The target is excisionase from Niabella, possibly a single domain of it: MNPAKPYTLVMIPAEEWQALKDQLQQIREELRHQREQYKEPGITADYILASVFMKAVDIKKSKLYELIAENKIKTVKKSRHLYVLATEVKRYFTDPDIR

We start from this antibody Fv, with each chain numbered sequentially: VH: EVKLVESGEGLVKPGGSLKLSCAASGFTFSTYFMSWVRQTPEKRLDWVAYIGYDEGVEYYADTVKGRFTISRDNARNTLYLQMSSLKSEDTAMYYCTRDTNLPGDTFIYVWGTGTTVTVSS VL: DIVMTQSQKFMSTSVGDRVSVTCKASQNVKNRVAWYQQKSGQSPKVVIYSASTRFSGVPDRFTGSGSGTDFTLTISNVQSEDLAEYFCHQYGSIPRTFGGGTKLEIK

Folding the sequences together gives this model.
């Protein structure tokens, strides 16, 4: 933790927290599957498909594009696919500046 | 080489309509956000609208919301701006612009050559 | 909306001098600021992005600095080809907004 920045506590109902953990496990499985089936040059293992990100944080395309346009999440666009840095899933729920 | 070439310039009366086009070449059009930016006769730059990688995700400046529609045709590498209910303050040079595709950053990277819209009675 | 203010509309200088163009944001935009150069009859071209990162091919004499609300474009060893209007631009908040411009004149 940065000692100059106070902790931000995010309150999530228990049932939503459990659903998030289940979705994070599913994302890990989909990421592994993605690496086995399709590899684009320049995409590291640290990235997930935007469709996986949107499902994990429960947002639609319009919100995702807003986050991109405001430079709030790290993404990369290659040919036919949009990728989001995988750590952005956790940051979406824990960093008040992203929302 | 990256090129953005606007067309559809016109002189129209207040309340009129005009459609601008921007032909894109030299890059993979569908992997970039695209915008329209205008420059008034006083040289002030105003951002007008953006569109995401495909149709259906658009954003408009308040001054044009409800009057202008941004759209794109990824198969034809073309960006559009449909303008209606035009006002004298819409008089400007209209630029087609391309944002970057850098991770974590979207800023205007490339500007087109511009096309002039004049709204006058 | 975030207002970007360039308080000097005109600046005069001589070849070889050092000039600084300032820009103030009405709200914190972190480092999400770009600087554009526009020569007469031409489209704007990016010279600096992320407040301080020089765009590819831009001479070393162009330097960007600042963060948060106060930003500066510095041109050292000014050349005659630097005659242009300079605009700051924030892209950290929608709507994206531009400064009013600073026209650099060479004596």
């Amino acid at each position: 933790m940065n000692p100059a920045k106070p902790y931000t506590l995010v309150m999530i109902p228990a049932e939503e927290w459990q659903a998030l953990k289940d979705q994070l496990q599913q994302i890990r499985e989909e990421l592994r599957h993605q690496r086995e089936q399709y590899k684009e040059p320049g995409i590291t293992a640290d990235y997930i498909l935007a469709s996986v990100f949107m499902k994990a944080v429960d947002i639609k395309k319009s919100k995702l594009y807003e986050l991109i346009a405001e430079n709030k999440i790290k993404t990369v666009k290659k040919s036919r696919h949009l990728y989001v840095l995988a750590t952005e899933v956790k940051r979406y729920f824990t960093d008040p500046d992203i929302r | 080489e990256v090129k953005l070439v606007e067309s559809g310039e016109g002189l129209v009366k207040p309340g009129g309509s005009l459609k601008l086009s921007c032909a894109a070449s030299g890059f993979t059009f569908s992997t970039y956000f695209m915008s329209w930016v205008r420059q008034t006769p006083e040289k002030r730059l105003d951002w007008v609208a953006y569109i995401g990688y495909d149709e259906g995700v658009e954003y408009y400046a308040d001054t044009v919301k409800g009057r202008f529609t941004i759209s794109r045709d990824n198969a034809r590498n073309t960006l559009y701006l449909q303008m209606s209910s035009l006002k004298s303050e819409d008089t400007a040079m209209y630029y087609c612009t391309r944002d970057t595709n850098l991770p974590g950053d979207t800023f205007i990277y490339v500007w087109g050559t511009g096309t002039t819209v004049t709204v006058s009675s | 909306d975030i207002v970007m203010t360039q308080s000097q509309k005109f600046m005069s200088t001589s070849v070889g001098d050092r000039v600084s163009v300032t820009c103030k944001a009405s709200q914190n935009v972190k480092n999400r600021v770009a600087w554009y150069q526009q020569k007469s009859g031409q489209s704007p071209k990016v010279v600096i992005y992320s407040a301080s990162t020089r765009f590819s091919g831009v001479p070393d004499r162009f330097t960007g600095s600042g963060s948060g609300t106060d930003f500066t474009l510095t041109i050292s060893n000014v050349q005659s080809e630097d005659l242009a209007e300079y605009f700051c631009h924030q892209y950290g908040s929608i709507p994206r907004t531009f400064g009013g411009g600073t026209k650099l004149e060479i004596k």

The structures and binding effects here are predictions, not measurements, and may be mistaken.

The first variant, heavy Leu102→His + light Phe55→Ala, ranks better and becomes the baseline. Neither original residue has a steady contact with the target. Afterwards, the histidine in CDR-H3 only grazes target Thr75, the alanine still has no partner, and heavy Thr106 loses a hydrogen bond to the backbone of target Ile68. The contacts do not explain this gain.

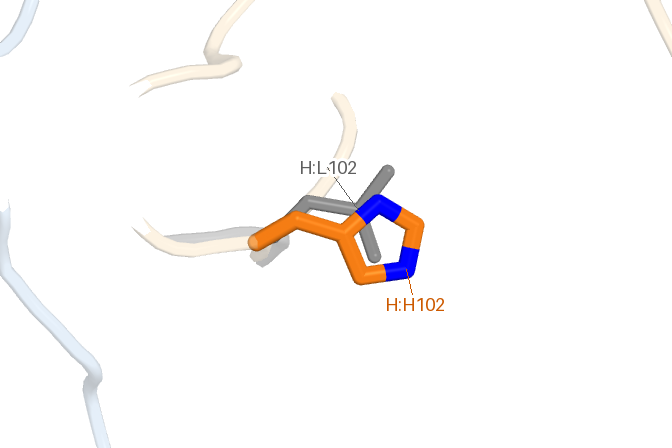
Heavy Leu102→His, with the old side chain gray and the new one orange; target residues, blue in close-ups, are too distant to appear. Each close-up shows one of several predicted models, with close polar atoms joined by dashes; a bond that most other predictions lack is treated as absent in the text.

Heavy Tyr53→Glu + heavy Gly104→Tyr + light Ile94→Glu is expected to be a far weaker binder. In the baseline, heavy Tyr53 lies against target Tyr65, Lys77 and Leu82, light Ile94 against target Ala69 and Glu70, and heavy Gly104 skims the surface. The variant has no reliable pose. Plausibly, charges suit those packing sites poorly or the new ring lacks room.

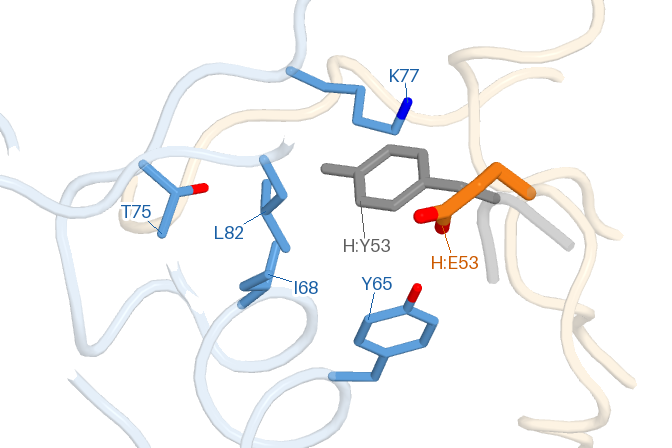
Heavy Tyr53→Glu among target Tyr65, Ile68, Thr75, Lys77 and Leu82.

With heavy Asn101→Ser + light Arg32→Lys, the design ranks worse. Serine gives up the asparagine's packing and backbone hydrogen bond at target Lys77. Lysine still rests on target Asn71 but loses the arginine's bond to its backbone. Both new side chains are shorter, and hydrogen bonds gained elsewhere apparently do not compensate.

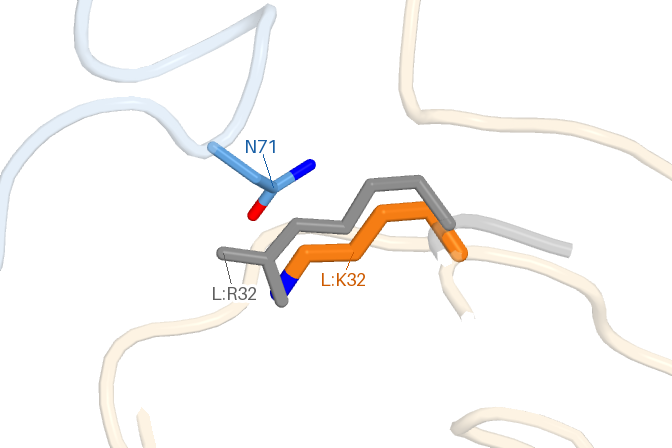
Light Arg32→Lys beside target Asn71.

Heavy Ser30→Ile + heavy Asp54→Val is predicted to impair binding severely. The serine only brushes target Lys77, whereas the aspartate, in CDR-H2, forms a salt bridge with target Lys61. No dependable complex emerges. Losing the charge pair is the likelier cause, though the replacements are not tested separately.

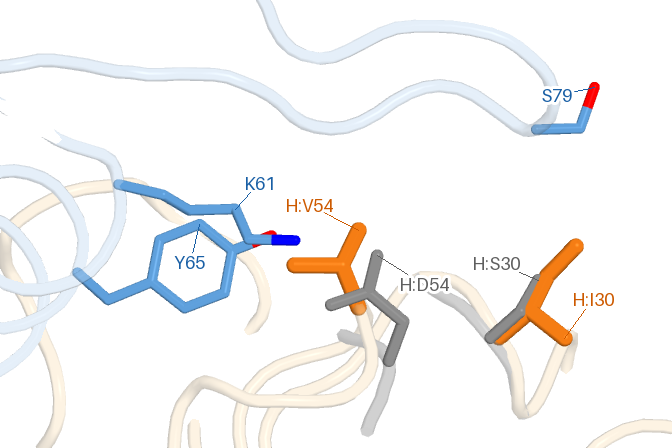
Heavy Asp54→Val + heavy Ser30→Ile, with target Lys61, Tyr65 and Ser79.

Next, heavy Gly52→Phe + heavy Val57→Asp ranks far worse. The glycine lies just beside target Tyr65, and the valine covers target Lys61, Ser62 and Tyr65. The variant cannot be placed with confidence. A bulky ring may crowd the target helix, while aspartate would be costly to strip of water.

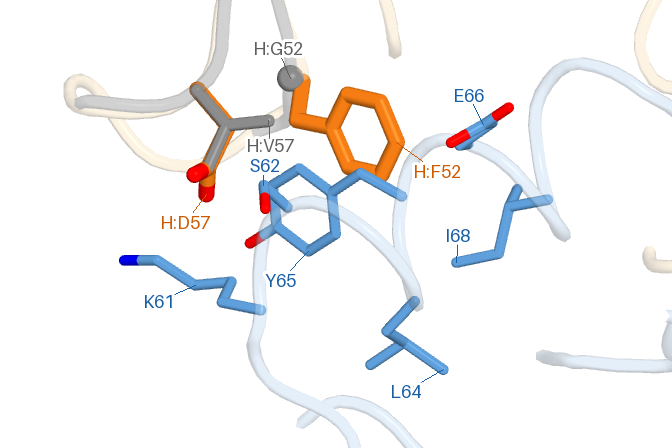
Heavy Val57→Asp + heavy Gly52→Phe, with target residues including Lys61, Ser62 and Tyr65.

Heavy Phe33→Met + heavy Tyr53→Trp is expected to be a weaker binder. The phenylalanine sits on target Tyr65, Ile68 and Ala69, and heavy Tyr53 also meets target Tyr65. Although both replacements can pack hydrophobically, the pose becomes uncertain, suggesting that shape matters in this patch.

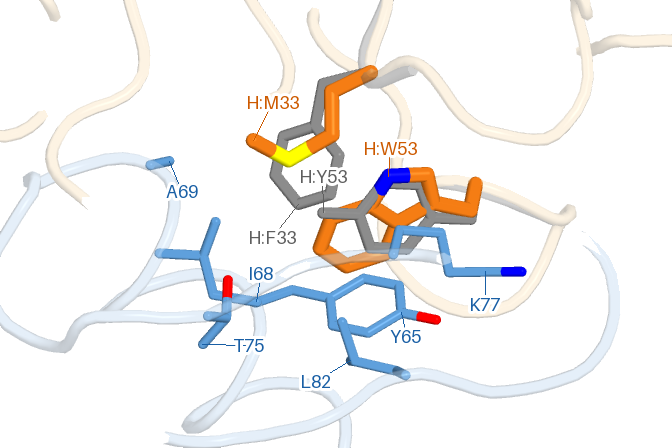
Heavy Tyr53→Trp + heavy Phe33→Met, with target residues including Tyr65, Ile68, Ala69 and Leu82.

Light Lys30→Asn + light Gly92→Ala ranks about the same, so the baseline stays. Asparagine loses the lysine's salt bridge to target Asp97, and alanine, like glycine, hardly reaches target Glu70. That bridge may be worth little, or new contacts from heavy Pro103 and Asp105 may offset its loss.

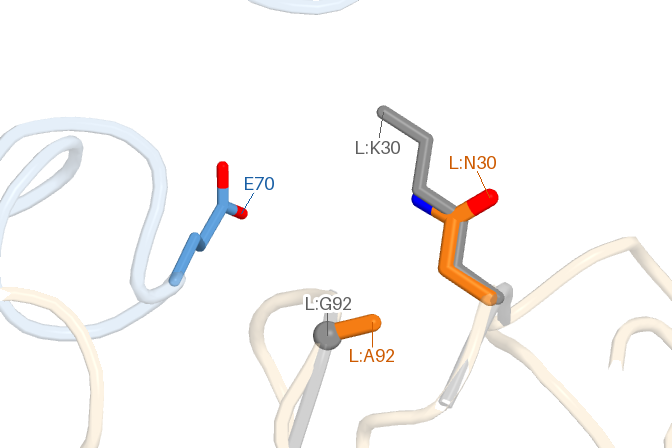
Light Gly92→Ala + light Lys30→Asn, with target Glu70.

Heavy Val57→Ser + heavy Pro103→Tyr is predicted to impair binding. Serine keeps only target Tyr65 of the valine's three partners. Proline lightly touches target Tyr47, Lys74, Thr75 and Val76, but the larger tyrosine grazes only Lys74. Heavy Asn101 also loses its bond to target Lys77, so a sparser interface may be responsible.

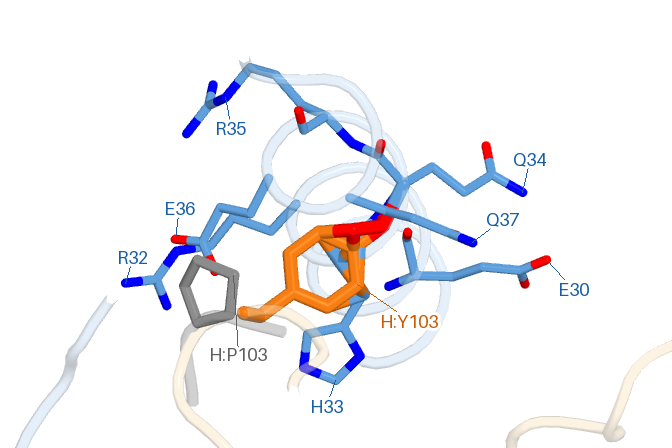
Heavy Pro103→Tyr, with target Glu30 and Arg32 through Gln37.

Heavy Thr106→Arg + light Gly92→Tyr is expected to be a stronger binder, and we carry both forward. Arginine preserves the threonine's packing on target Ile68 and its backbone bond to target Asn71, then reaches target Thr75 to hydrogen-bond with both backbone and side chain. The tyrosine turns a faint contact with target Lys72 into a hydrogen bond. Either could outweigh the contacts lost elsewhere.

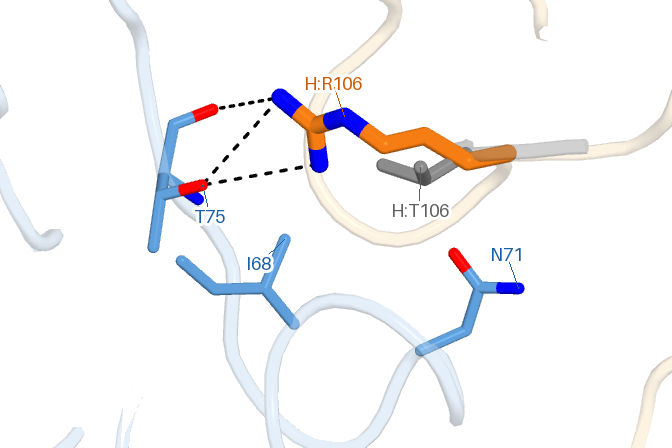
Heavy Thr106→Arg with target Ile68, Asn71 and Thr75.

On this baseline, heavy Tyr53→Glu + heavy Gly104→Tyr ranks far worse. Again no reliable pose appears, now with light Ile94 untouched, so the heavy pair is enough to do the damage here. We cannot separate losing the ring against target Tyr65 from adding bulk where glycine passes target Asn71 and Ile73 through Thr75.

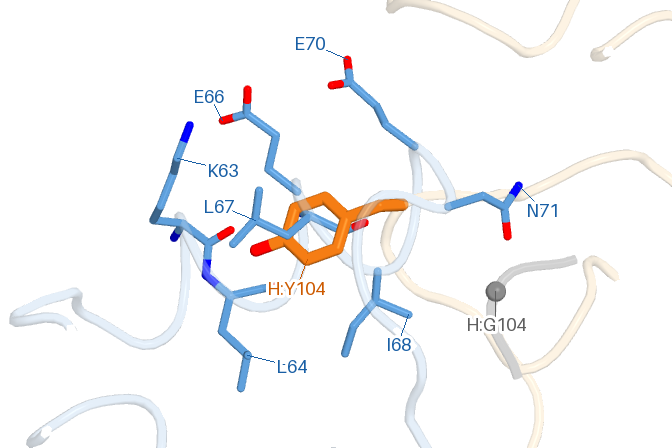
Heavy Gly104→Tyr, with target residues including Leu67, Ile68, Glu70 and Asn71.

Heavy Tyr53→Phe + heavy Arg106→Thr is predicted to impair binding greatly. One replacement removes a hydroxyl from the ring beside target Tyr65, Lys77 and Leu82, and the other removes the side chain that reaches target Thr75. The resulting pose is uncertain. Earlier baselines dock with threonine, which hints that the hydroxyl matters too.

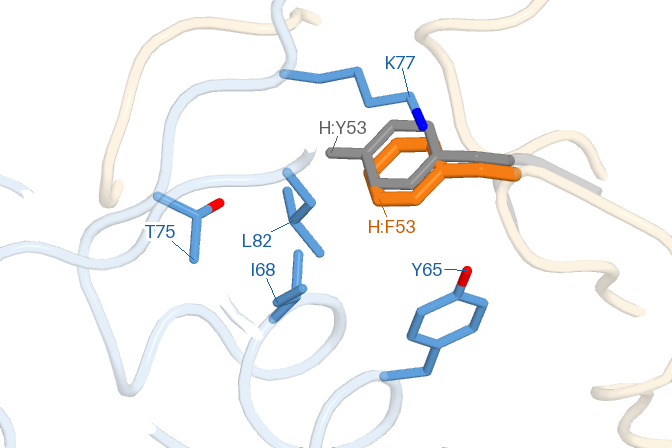
Heavy Tyr53→Phe among target Tyr65, Ile68, Thr75, Lys77 and Leu82.

Heavy Tyr59→Phe + light Tyr92→Gly ranks better and takes over as the baseline. Heavy Tyr59 hydrogen-bonds to the backbone of target Ser62 and Glu66, while phenylalanine spreads across target Tyr65, Glu66 and Ala69, a helix face that may prefer a nonpolar ring. Restoring glycine sacrifices the bond to target Lys72, but light Tyr91 regains a backbone bond to target Asn71. Light Tyr92 therefore looks dispensable.

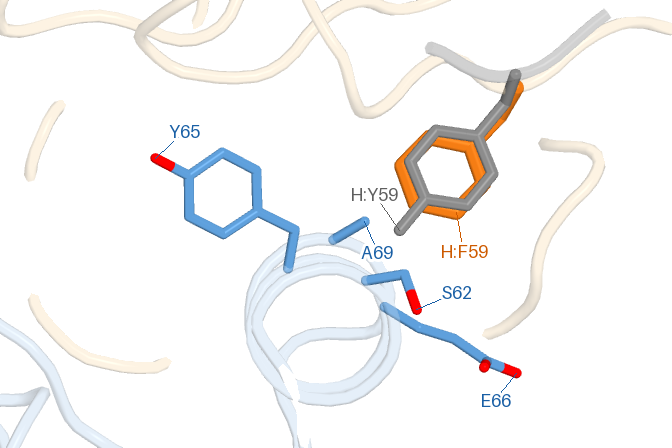
Heavy Tyr59→Phe with target Ser62, Tyr65, Glu66 and Ala69.

With heavy Gly52→Val + heavy Tyr53→Phe, we expect a much weaker binder. Phenylalanine retains the tyrosine's partners and adds target Ile68, and valine brushes target Ala69 instead of Tyr65. But the pose moves: heavy Phe33 leaves target Tyr65 and Ala69, and heavy Thr31 leaves target Lys77, which now pairs with heavy Asp54. The branched valine may act as a wedge, or the missing hydroxyl may contribute.

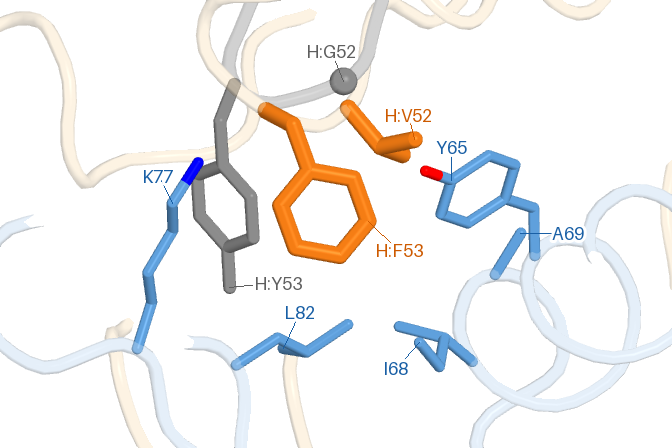
Heavy Tyr53→Phe + heavy Gly52→Val, with target Tyr65, Ile68, Ala69, Lys77 and Leu82.

Heavy Tyr53→Glu + heavy Arg106→Glu + light Ile94→Val ranks far worse. It removes the ring against target Tyr65, reverses the charge that faces target Thr75, and trims the side chain on target Ala69 and Glu70. No trustworthy pose remains. Glutamate cannot donate hydrogen bonds as arginine does, which may be part of the cost.

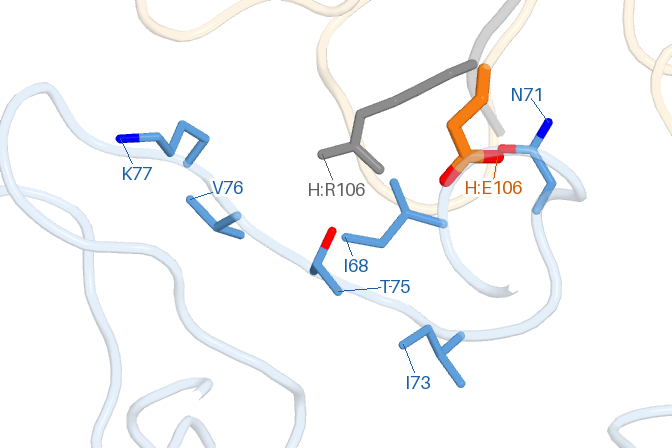
Heavy Arg106→Glu, with target residues including Ile68, Asn71 and Thr75.

Heavy Asp54→Glu + light Arg32→Lys + light Arg96→Lys is predicted to improve binding, and all three enter the baseline. Glutamate keeps the salt bridge to target Lys61 but drops a hydrogen bond to target Tyr65. Light Lys32 stays against target Asn71 without the arginine's backbone bond. Light Lys96 bonds to the backbone of target Ala69, which arginine only grazes in the preceding baseline. That bond may help, but no replacement can claim the gain alone.

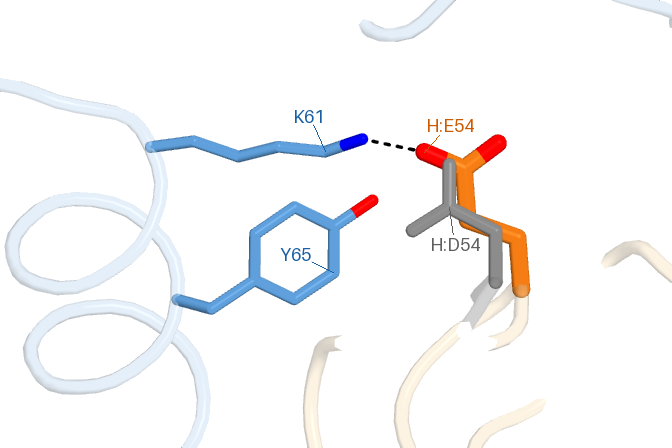
Heavy Asp54→Glu with target Lys61 and Tyr65.

Heavy Thr31→Tyr + heavy Tyr50→Leu ranks worse. The new tyrosine keeps the contact with target Lys77 and adds packing and a backbone bond at target Ser79. Leucine, however, scarcely reaches target Ala69, which the old ring covers, and heavy Phe59 loses that contact too. Covering this alanine may matter more than extending the interface.

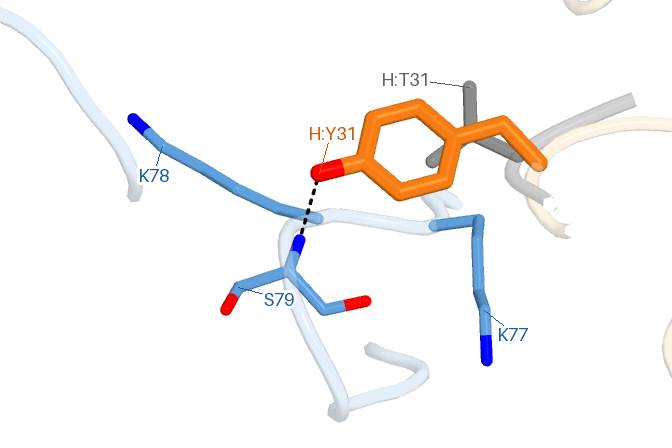
Heavy Thr31→Tyr with target Lys77, Lys78 and Ser79.

Heavy Glu54→Asp + heavy Pro103→Leu is expected to be a far weaker binder. The salt bridge to target Lys61 survives. Leucine keeps target Lys74 and trades Val76 for Tyr47 and Thr75, while heavy Asp105 loses its backbone bond to target Asn71. Since aspartate serves in earlier baselines, suspicion falls on losing proline, whose rigidity may shape CDR-H3.

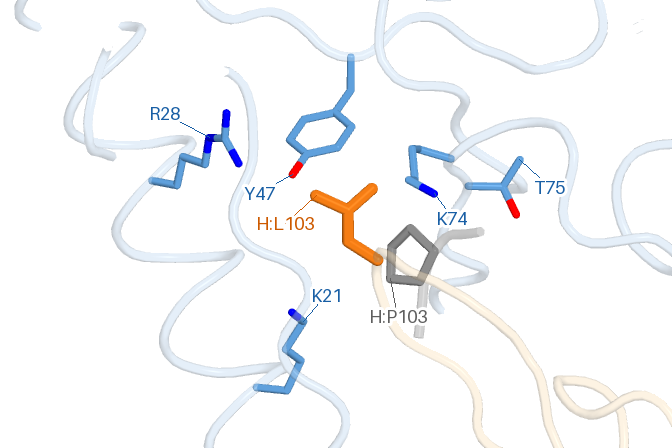
Heavy Pro103→Leu, with target residues including Tyr47, Lys74 and Thr75.

Heavy Phe59→Leu + light Lys32→Leu is predicted to impair binding. The light-chain leucine still rests on target Asn71, though without a charge. The heavy-chain leucine merely skims target Tyr65, Glu66 and Ala69, suggesting that it cannot cover the helix as the flat ring does.

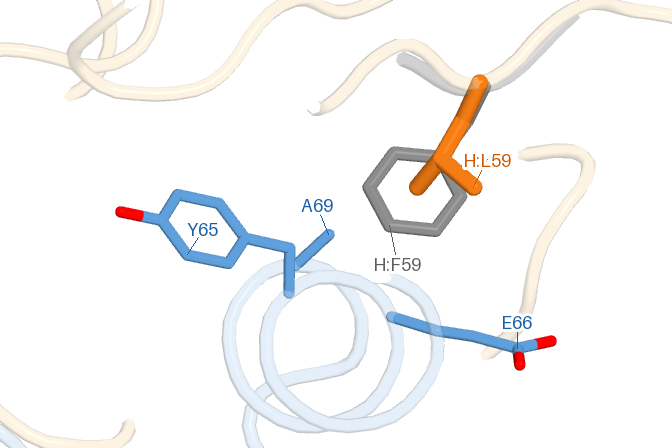
Heavy Phe59→Leu with target Tyr65, Glu66 and Ala69.

The best design overall carries heavy Asp54→Glu + heavy Tyr59→Phe + heavy Leu102→His + heavy Thr106→Arg + light Arg32→Lys + light Phe55→Ala + light Arg96→Lys. It ranks far better than the start and has a confidently predicted interface.

Its sequence is: VH: EVKLVESGEGLVKPGGSLKLSCAASGFTFSTYFMSWVRQTPEKRLDWVAYIGYEEGVEFYADTVKGRFTISRDNARNTLYLQMSSLKSEDTAMYYCTRDTNHPGDRFIYVWGTGTTVTVSS VL: DIVMTQSQKFMSTSVGDRVSVTCKASQNVKNKVAWYQQKSGQSPKVVIYSASTRASGVPDRFTGSGSGTDFTLTISNVQSEDLAEYFCHQYGSIPKTFGGGTKLEIK

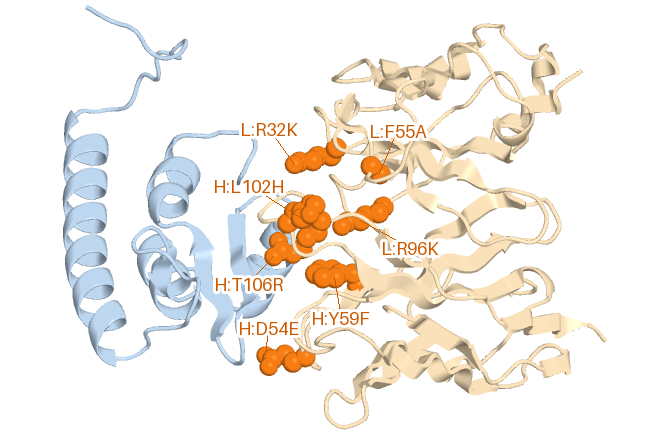
The final complex, with the target pale blue, the binder pale orange, and side chains that differ from the start as orange spheres.

So what does this target want? Around its helix at Tyr65, Ile68 and Ala69, the predictions favor aromatic rings at heavy Phe33, Tyr50, Tyr53 and Phe59, alongside tiny heavy Gly52 and nonpolar heavy Val57. They also favor an acid at heavy position 54 to pair with target Lys61. Along the target strand from Lys74 to Val76, they favor heavy Pro103 and a long hydrogen-bond donor, heavy Arg106. The light chain completes the site, with Lys32 and Tyr91 at target Asn71, nonpolar Ile94 on target Ala69 and Glu70, and Lys96 donating a bond to the target backbone at Ala69.

The predictions disfavor variants that put acids at the packing positions, enlarge heavy Gly52 or Gly104, exchange the helix-facing rings for aliphatic chains, or replace heavy Tyr53 or Pro103. Because every variant combines replacements, these preferences for individual positions remain inferences.